# Side-chain replacements in a nanobody against an archaeal ferritin/DPS domain protein

A cysteine, set in a helix among serines, arginines and glutamates and adjoined by a short loop, marked the binding site on this archaeal ferritin/DPS domain-containing protein. Every structure and binding outcome described here was computed, and none was measured.

Target sequence: MGKKAREIVEISVPEIISDLNRAYADEWLSLYLFWYSSRTTINSNLKLIFEKIYLRDLKHAELLSSRIKTLGGSIIYNPSEMIRIGNCKYPESINSKNEKEMIESLLSFKRCLIEVFNRLIKKTHGKDFITYGIVQEIIKEEIEDEEILESII

Starting nanobody sequence: AVQLQASGGGFVQPGGSLRLSCAASGFKVSYLNMGWFRQAPGKEREFVSAIDNRDGNTYYADSVKGRFTISRDNSKNTVYLQMNSLRAEDTATYYCAATYAFVSADPDDYSYWGQGTQVTVSS

Predicted starting complex, target first:
């Protein structure tokens, strides 16, 4: 499947699949961080904000998974492997009773995602047009999430 | 916002030692992957060393391996570069840099930069 889709990629397809899987893992970890934070905060405004963000993380995971499959790759299965291969440091704890500390941890993770996708944009520019376009859509939304978190900290 | 302040440069004879410091403010250094770069006049900025916040691994350019050591002190929010057995070719402005994502030898992968500190090695 996807024979011609792979043939038009001008960089290593196995390398791109690996990079996409690591970003896919990062999105699932972000999803869980924001889901957990939405379930543990007593601040109803933060709850709504975090819910909007993890729904975007789910959309990003769907986009990444579809691209991996089109390229002939397999998406990562094992949750413990997501932490191991992810680009972004998963926080040891989230303290919902200290809202500033919680938001700073979440913001740090989003800033890592922005940098991960920025590196993917640079790597794929002019060499993998479809991945480039998918990542552009994702990083735009990640930057919006950063701005939201900065506004409430 | 992340702000980085590099210090500890100076004049030293060949074979001497210096310790550079990079103090971070605005965020904890434990959230950041930190690197050192250097630039001699008329040359491109080149990778020196980095420390990864996920696994604690350290990385060195071939030209400095065995002579330079990067370390991190989270309690002081500071990263250090211990430079031993200095040579004339180590003369440069040294910059510390940070990124939220994994470490890299490519300076374009770092979003935050300190102002440089001059290291001059001459007899």

Numbering was sequential along each chain, not by an antibody scheme. Initially, the binder's CDR1 lay against target Ser108, CDR2 met the target loop from Gly86 to Lys89, and CDR3 followed the helix from Ser108 to Lys122. Each mutant was made from the running best nanobody and compared with it, and replacements were carried forward only where stated.

## Threonine 99 to lysine

In CDR3, Thr99 formed hydrogen bonds with target Glu115 and Arg119. The predicted effect of lysine on binding was positive, and this mutant became the running best. Lys99 formed a salt bridge with Glu115, which probably outweighed the lost hydrogen bonds. Elsewhere, binder Lys28 paired with target Glu101, while binder Phe27 lost contact with target Ser108.

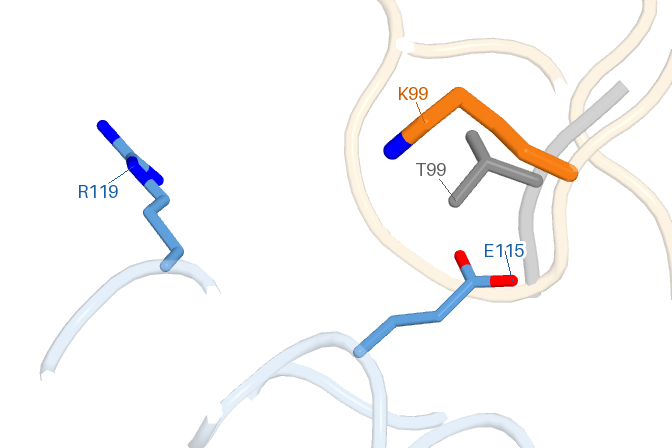
Threonine 99 to lysine beside target Glu115 and Arg119, with the old side chain gray, the new one orange and target residues blue. The close-ups each come from a single predicted structure, whose polar contacts are dashed; only those that persist from model to model count as bonds in the text.

## Tyrosine 31 to phenylalanine and tyrosine 100 to glutamine

Tyr31 of CDR1 touched target Ser105 and Ser108, hydrogen-bonding to the former. Tyr100 of CDR3 covered target Ser108, Arg111, Cys112 and Glu115. When both replacements were introduced, the computed verdict for binding was severe impairment. No reliable pose emerged. Loss of the hydroxyl at 31, the ring at 100, or both could have been responsible.

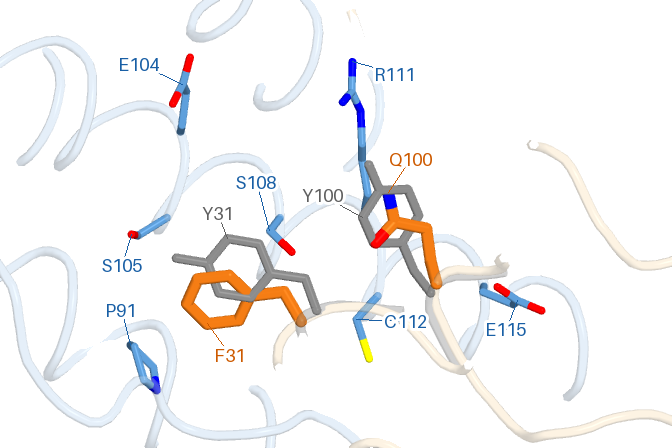
Tyrosine 31 to phenylalanine and tyrosine 100 to glutamine, with target Ser105, Ser108, Arg111 and Cys112.

## Alanine 101 to methionine

Ala101 of CDR3 rested on target Cys112, and its backbone hydrogen-bonded to Glu115. With methionine in place, the target was predicted to be engaged worse than by the running best. Met101 reached target Asn87, Glu115, Val116 and Arg119, but the backbone bond disappeared, as did the hydrogen bond from binder Tyr100 to target Arg111. The longer side chain may have displaced CDR3.

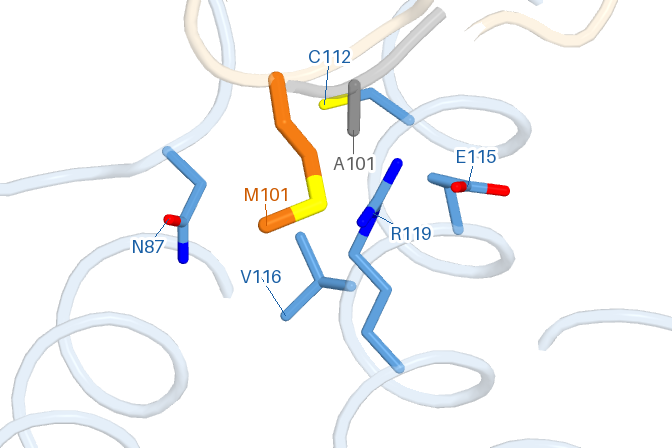
Alanine 101 to methionine among target Asn87, Cys112, Glu115, Val116 and Arg119.

## Phenylalanine 27 to tryptophan

Phe27 of CDR1 had no persistent target contact in the running best. The modelled effect of tryptophan on binding was positive, and it was carried forward with Lys99. Trp27 lay against target Glu104, Leu107 and Ser108 and hydrogen-bonded to Ser108. The indole probably helped by offering both greater reach and a hydrogen-bond donor.

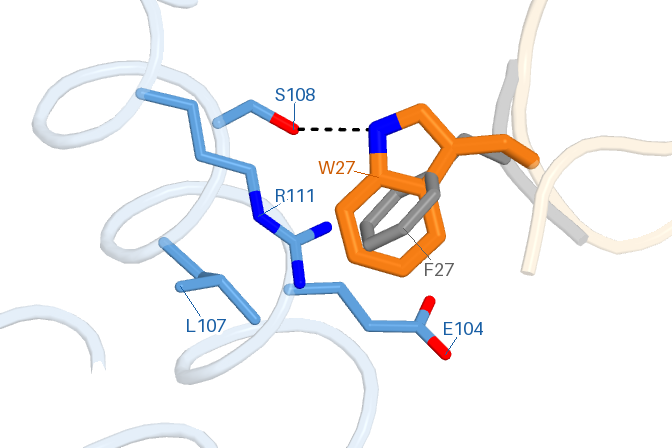
Phenylalanine 27 to tryptophan beside target Glu104, Leu107 and Ser108.

## Serine 30 to threonine and alanine 101 to proline

Ser30 of CDR1 grazed target Lys89, while binder Ala101 contacted target Cys112 and Glu115. On introducing the pair, the predicted verdict for binding was severe impairment, and the nanobody could not be placed with confidence. Proline lacks the amide hydrogen needed to donate a backbone bond to Glu115, making it the likelier cause, although it was not tested alone.

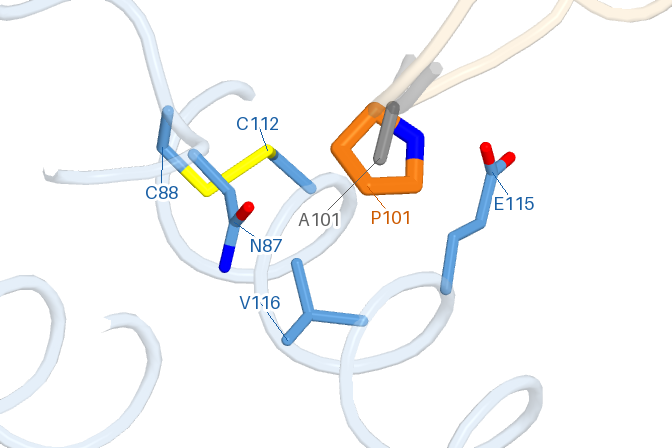
Alanine 101 to proline, laid onto the earlier design's pose, near target Cys112, Glu115 and Val116.

## Alanine 101 to histidine

The small binder residue Ala101 sat against target Cys112 and Glu115. With histidine there, predicted engagement was far worse than by the running best. No dependable pose was available to explain this, but the imidazole ring may have been too bulky for the space.

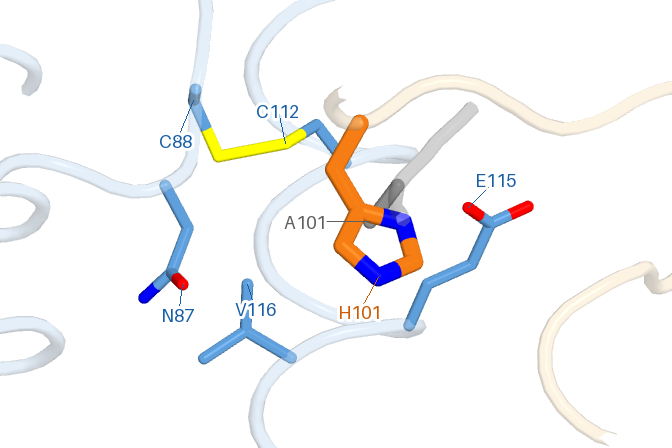
Alanine 101 to histidine near target Asn87, Cys112 and Glu115.

## Lysine 28 to asparagine

Lys28 of CDR1 formed a salt bridge with target Glu101. The computed effect of asparagine on binding was about neutral, and lysine was retained. Asn28 made no lasting contact, suggesting that the bridge contributed little, as is common for ion pairs exposed to water.

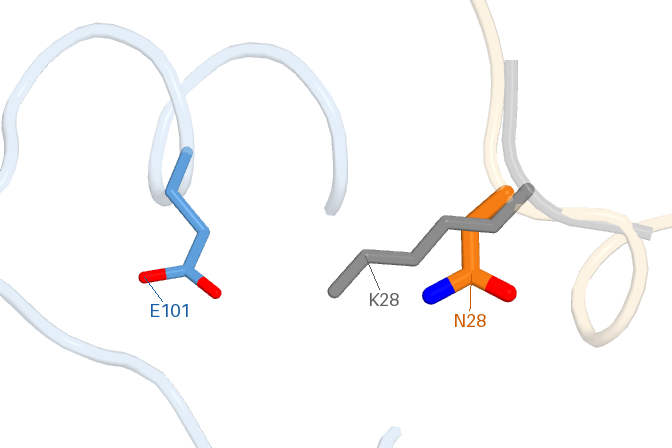
Lysine 28 to asparagine, with target Glu101.

## Serine 30 to valine and serine 111 to histidine

Binder Ser30 and Ser111, the latter in CDR3, only brushed target Lys89 and Glu115, respectively. With both replaced, the predicted verdict for binding was essentially no change, and the running best stood. Val30 remained at the edge of Lys89, and His111 found no stable partner. Both positions appeared peripheral in this design.

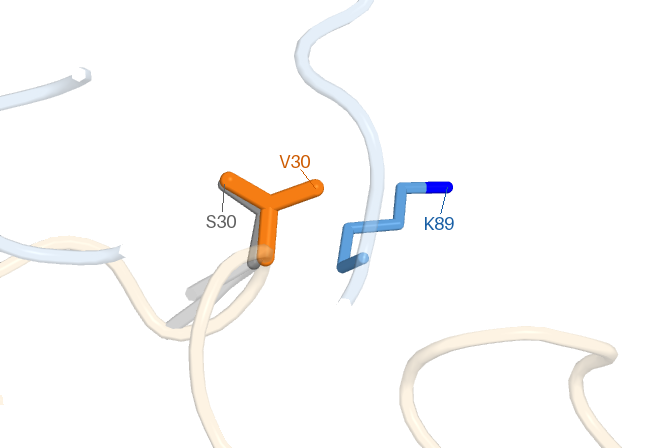
Serine 30 to valine beside target Lys89.

## Tyrosine 31 to arginine

Binder Tyr31 lay across target Ser105 and Ser108. With arginine in place, the target was expected to be engaged worse than by the running best. Arg31 nevertheless kept a hydrogen bond to Ser105 and added a salt bridge with target Glu104. The contacts did not readily explain the decline, though a rigid ring may fit over these small serines better than a flexible chain.

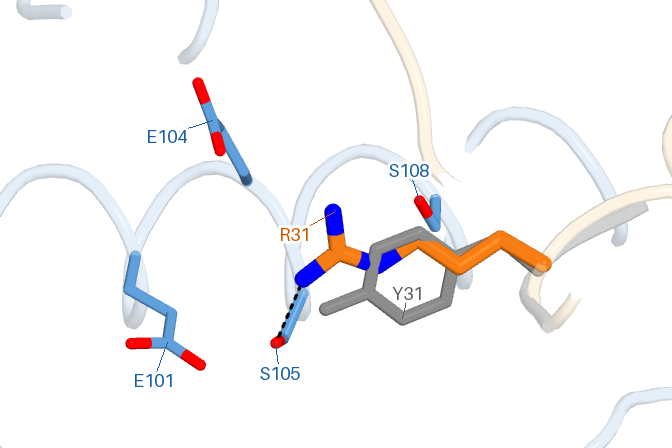
Tyrosine 31 to arginine beside target Glu104, Ser105 and Ser108.

## Alanine 101 to valine

Binder Ala101 met target Cys112 and Glu115 with only a methyl side chain. The predicted effect of valine on binding was negative. Val101 preserved these contacts and the backbone bond and added target Val116, but binder Trp27 lost its packing against target Ser108, and binder Tyr31 its hydrogen bond to target Ser105. Even modest bulk apparently shifted how the nanobody sat.

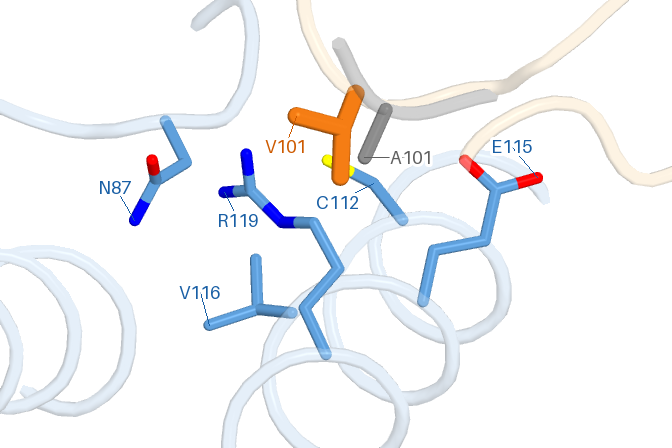
Alanine 101 to valine near target Cys112, Glu115 and Val116.

## Alanine 101 to tyrosine

This replacement put an aromatic ring where binder Ala101 adjoined target Cys112 and Glu115. Once it was introduced, the modelled verdict for binding was severe impairment. The complex had no trustworthy arrangement, consistent with limited room at this position.

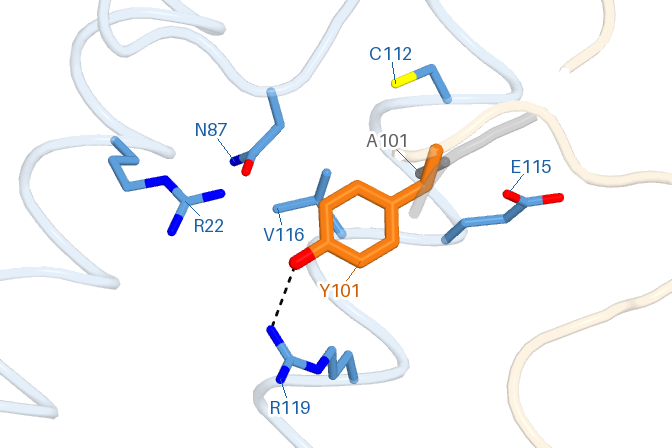
Alanine 101 to tyrosine among target Asn87, Cys112, Glu115 and Arg119.

## Serine 30 to leucine and arginine 54 to threonine

Binder Ser30 skimmed target Lys89. Arg54 of CDR2 hydrogen-bonded to the target backbone at Ile83, Arg84 and Gly86 and lay along Asn87, Cys88 and Lys89, close to the like charge of target Arg22. With both replacements in place, computed engagement was worse than by the running best. Leu30 had no consistent contact, and Thr54 scarcely reached Lys89. Losing arginine's hold on the loop was a plausible cause, but was not isolated.

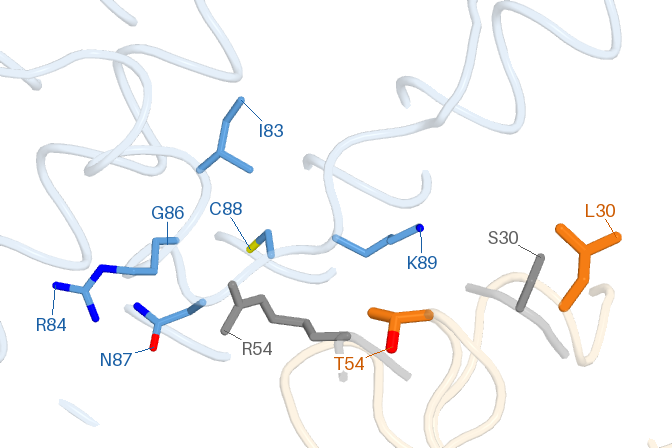
Serine 30 to leucine and arginine 54 to threonine, with target Ile83, Arg84, Gly86 and Lys89.

## Arginine 54 to phenylalanine and lysine 99 to leucine

Binder Arg54 bonded to the target backbone, and binder Lys99 paired with target Glu115. The predicted effect of the two hydrophobic replacements on binding was negative. Phe54 still covered target Asn87 through Lys89 but made no hydrogen bonds, and Leu99 hardly touched Glu115. Either loss of polar contact could have mattered.

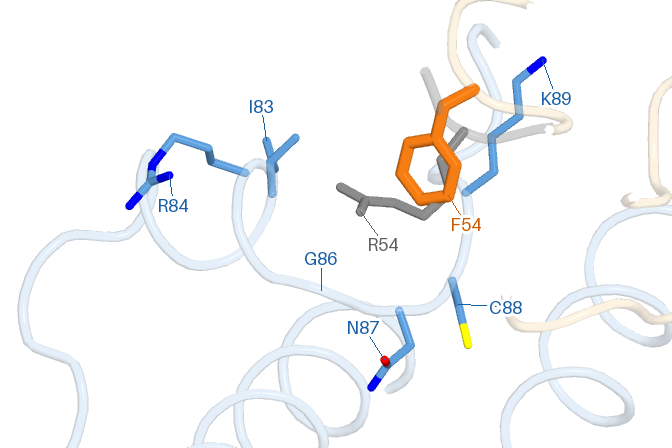
Arginine 54 to phenylalanine beside target Asn87, Cys88 and Lys89.

## Tyrosine 100 to isoleucine

Binder Tyr100 spanned the target helix from Ser108 to Glu115 and hydrogen-bonded to Arg111. When isoleucine was introduced, the computed verdict for binding was severe impairment, with no credible pose. This single replacement indicated that the tyrosine mattered in itself, probably because a branched aliphatic group supplies neither its flat surface nor its hydroxyl.

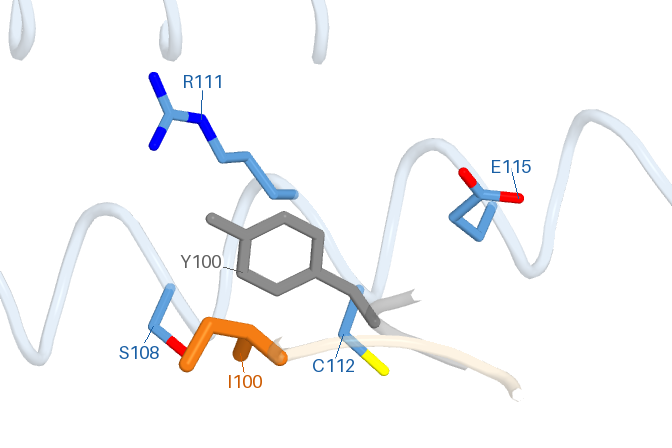
Tyrosine 100 to isoleucine, with target Ser108, Arg111, Cys112 and Glu115.

## Tyrosine 100 to leucine and phenylalanine 102 to tryptophan

In CDR3, Tyr100 covered the helix around target Cys112, and Phe102 contacted target Asn87, Val116 and Arg119. With this pair in place, the target was predicted to be engaged far worse than by the running best. Leu100 touched target Arg111 and Cys112 but lacked the hydrogen bond to Arg111, while Trp102 met target Gly86 and Asn87. Binder Trp27 also lost its contacts with target Glu104 and Leu107. The missing tyrosine probably contributed, although tryptophan's share was unresolved.

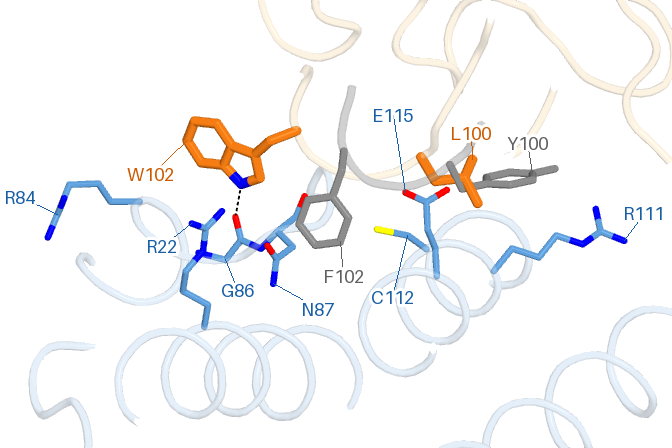
Tyrosine 100 to leucine and phenylalanine 102 to tryptophan, with target Gly86, Asn87, Arg111 and Cys112.

## Arginine 54 to glutamate and tyrosine 100 to threonine

Binder Arg54 lay along the target loop at Asn87, and Tyr100 along the target helix at Cys112. The modelled effect of these replacements on binding was strongly negative, and the nanobody's placement was uncertain. Glutamate cannot donate hydrogen bonds to backbone carbonyls, and threonine is much smaller than tyrosine, so both patches may have suffered.

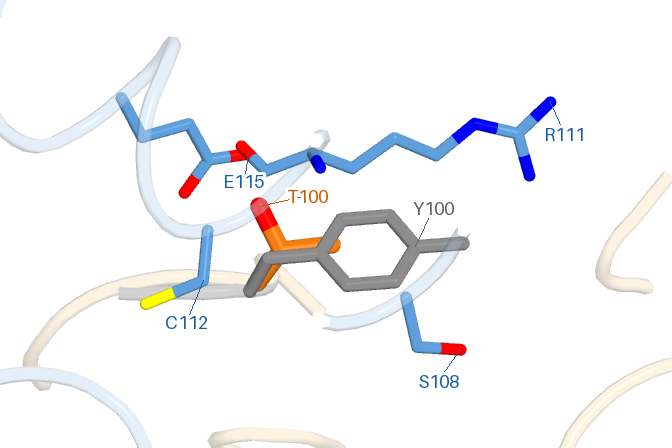
Tyrosine 100 to threonine, laid onto the earlier design's pose, with target Ser108, Arg111, Cys112 and Glu115.

## Arginine 54 to lysine and phenylalanine 102 to asparagine

Binder Arg54 bonded to the target backbone near Arg22, while binder Phe102 rested on target Asn87, Val116 and Arg119. When both were replaced, the predicted verdict for binding was improvement, and both replacements were kept. Lys54 retained a hydrogen bond to target Gly86 and was no longer close to Arg22. Asn102 also bonded to the Gly86 backbone and formed a main-chain hydrogen bond with target Asn87. Binder Asp109 gained a salt bridge with target Arg119, and binder Ser111 a hydrogen bond to target Glu115, whose bridge with binder Lys99 was lost. Reduced repulsion and better polar pairing may both have helped, but neither replacement could be credited alone.

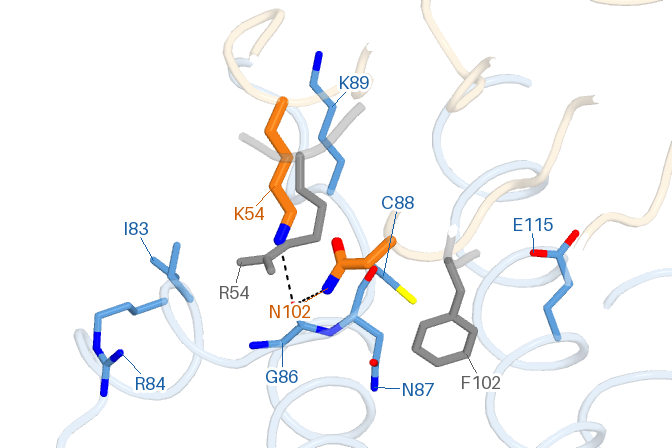
Arginine 54 to lysine and phenylalanine 102 to asparagine, with target Gly86, Asn87 and Lys89.

## The final design and the target's preferences

The best design overall combined Trp27, Lys54, Lys99 and Asn102. It was predicted to bind far better than the starting nanobody, with a confidently modelled interface.

Final sequence: AVQLQASGGGFVQPGGSLRLSCAASGWKVSYLNMGWFRQAPGKEREFVSAIDNKDGNTYYADSVKGRFTISRDNSKNTVYLQMNSLRAEDTATYYCAAKYANVSADPDDYSYWGQGTQVTVSS

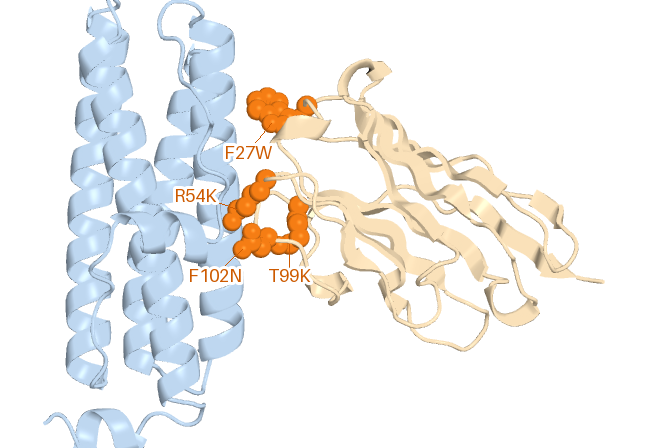
The final complex, with the target pale blue, the binder pale orange and side chains differing from the start as orange spheres.

The predictions favored aromatic binder side chains able to hydrogen-bond along the target helix: Trp27 at Leu107 and Ser108, Tyr31 at Ser105, and especially Tyr100 at Arg111 and Cys112. At binder position 101, they preferred alanine, with its backbone bonded to target Glu115, over every alternative tried.

Against the target loop around Gly86, they favored hydrogen-bond donors, with binder Lys54 and Asn102 the best combination tested. Lysine was preferred to threonine at binder position 99, near target Glu115, although its salt bridge did not persist, and binder Asp109 complemented target Arg119. Binder positions 28, 30 and 111 appeared more tolerant. The predictions argued against added bulk or proline at 101, removal of the ring at 100, arginine at 31, and combinations that removed the positive charge at 54.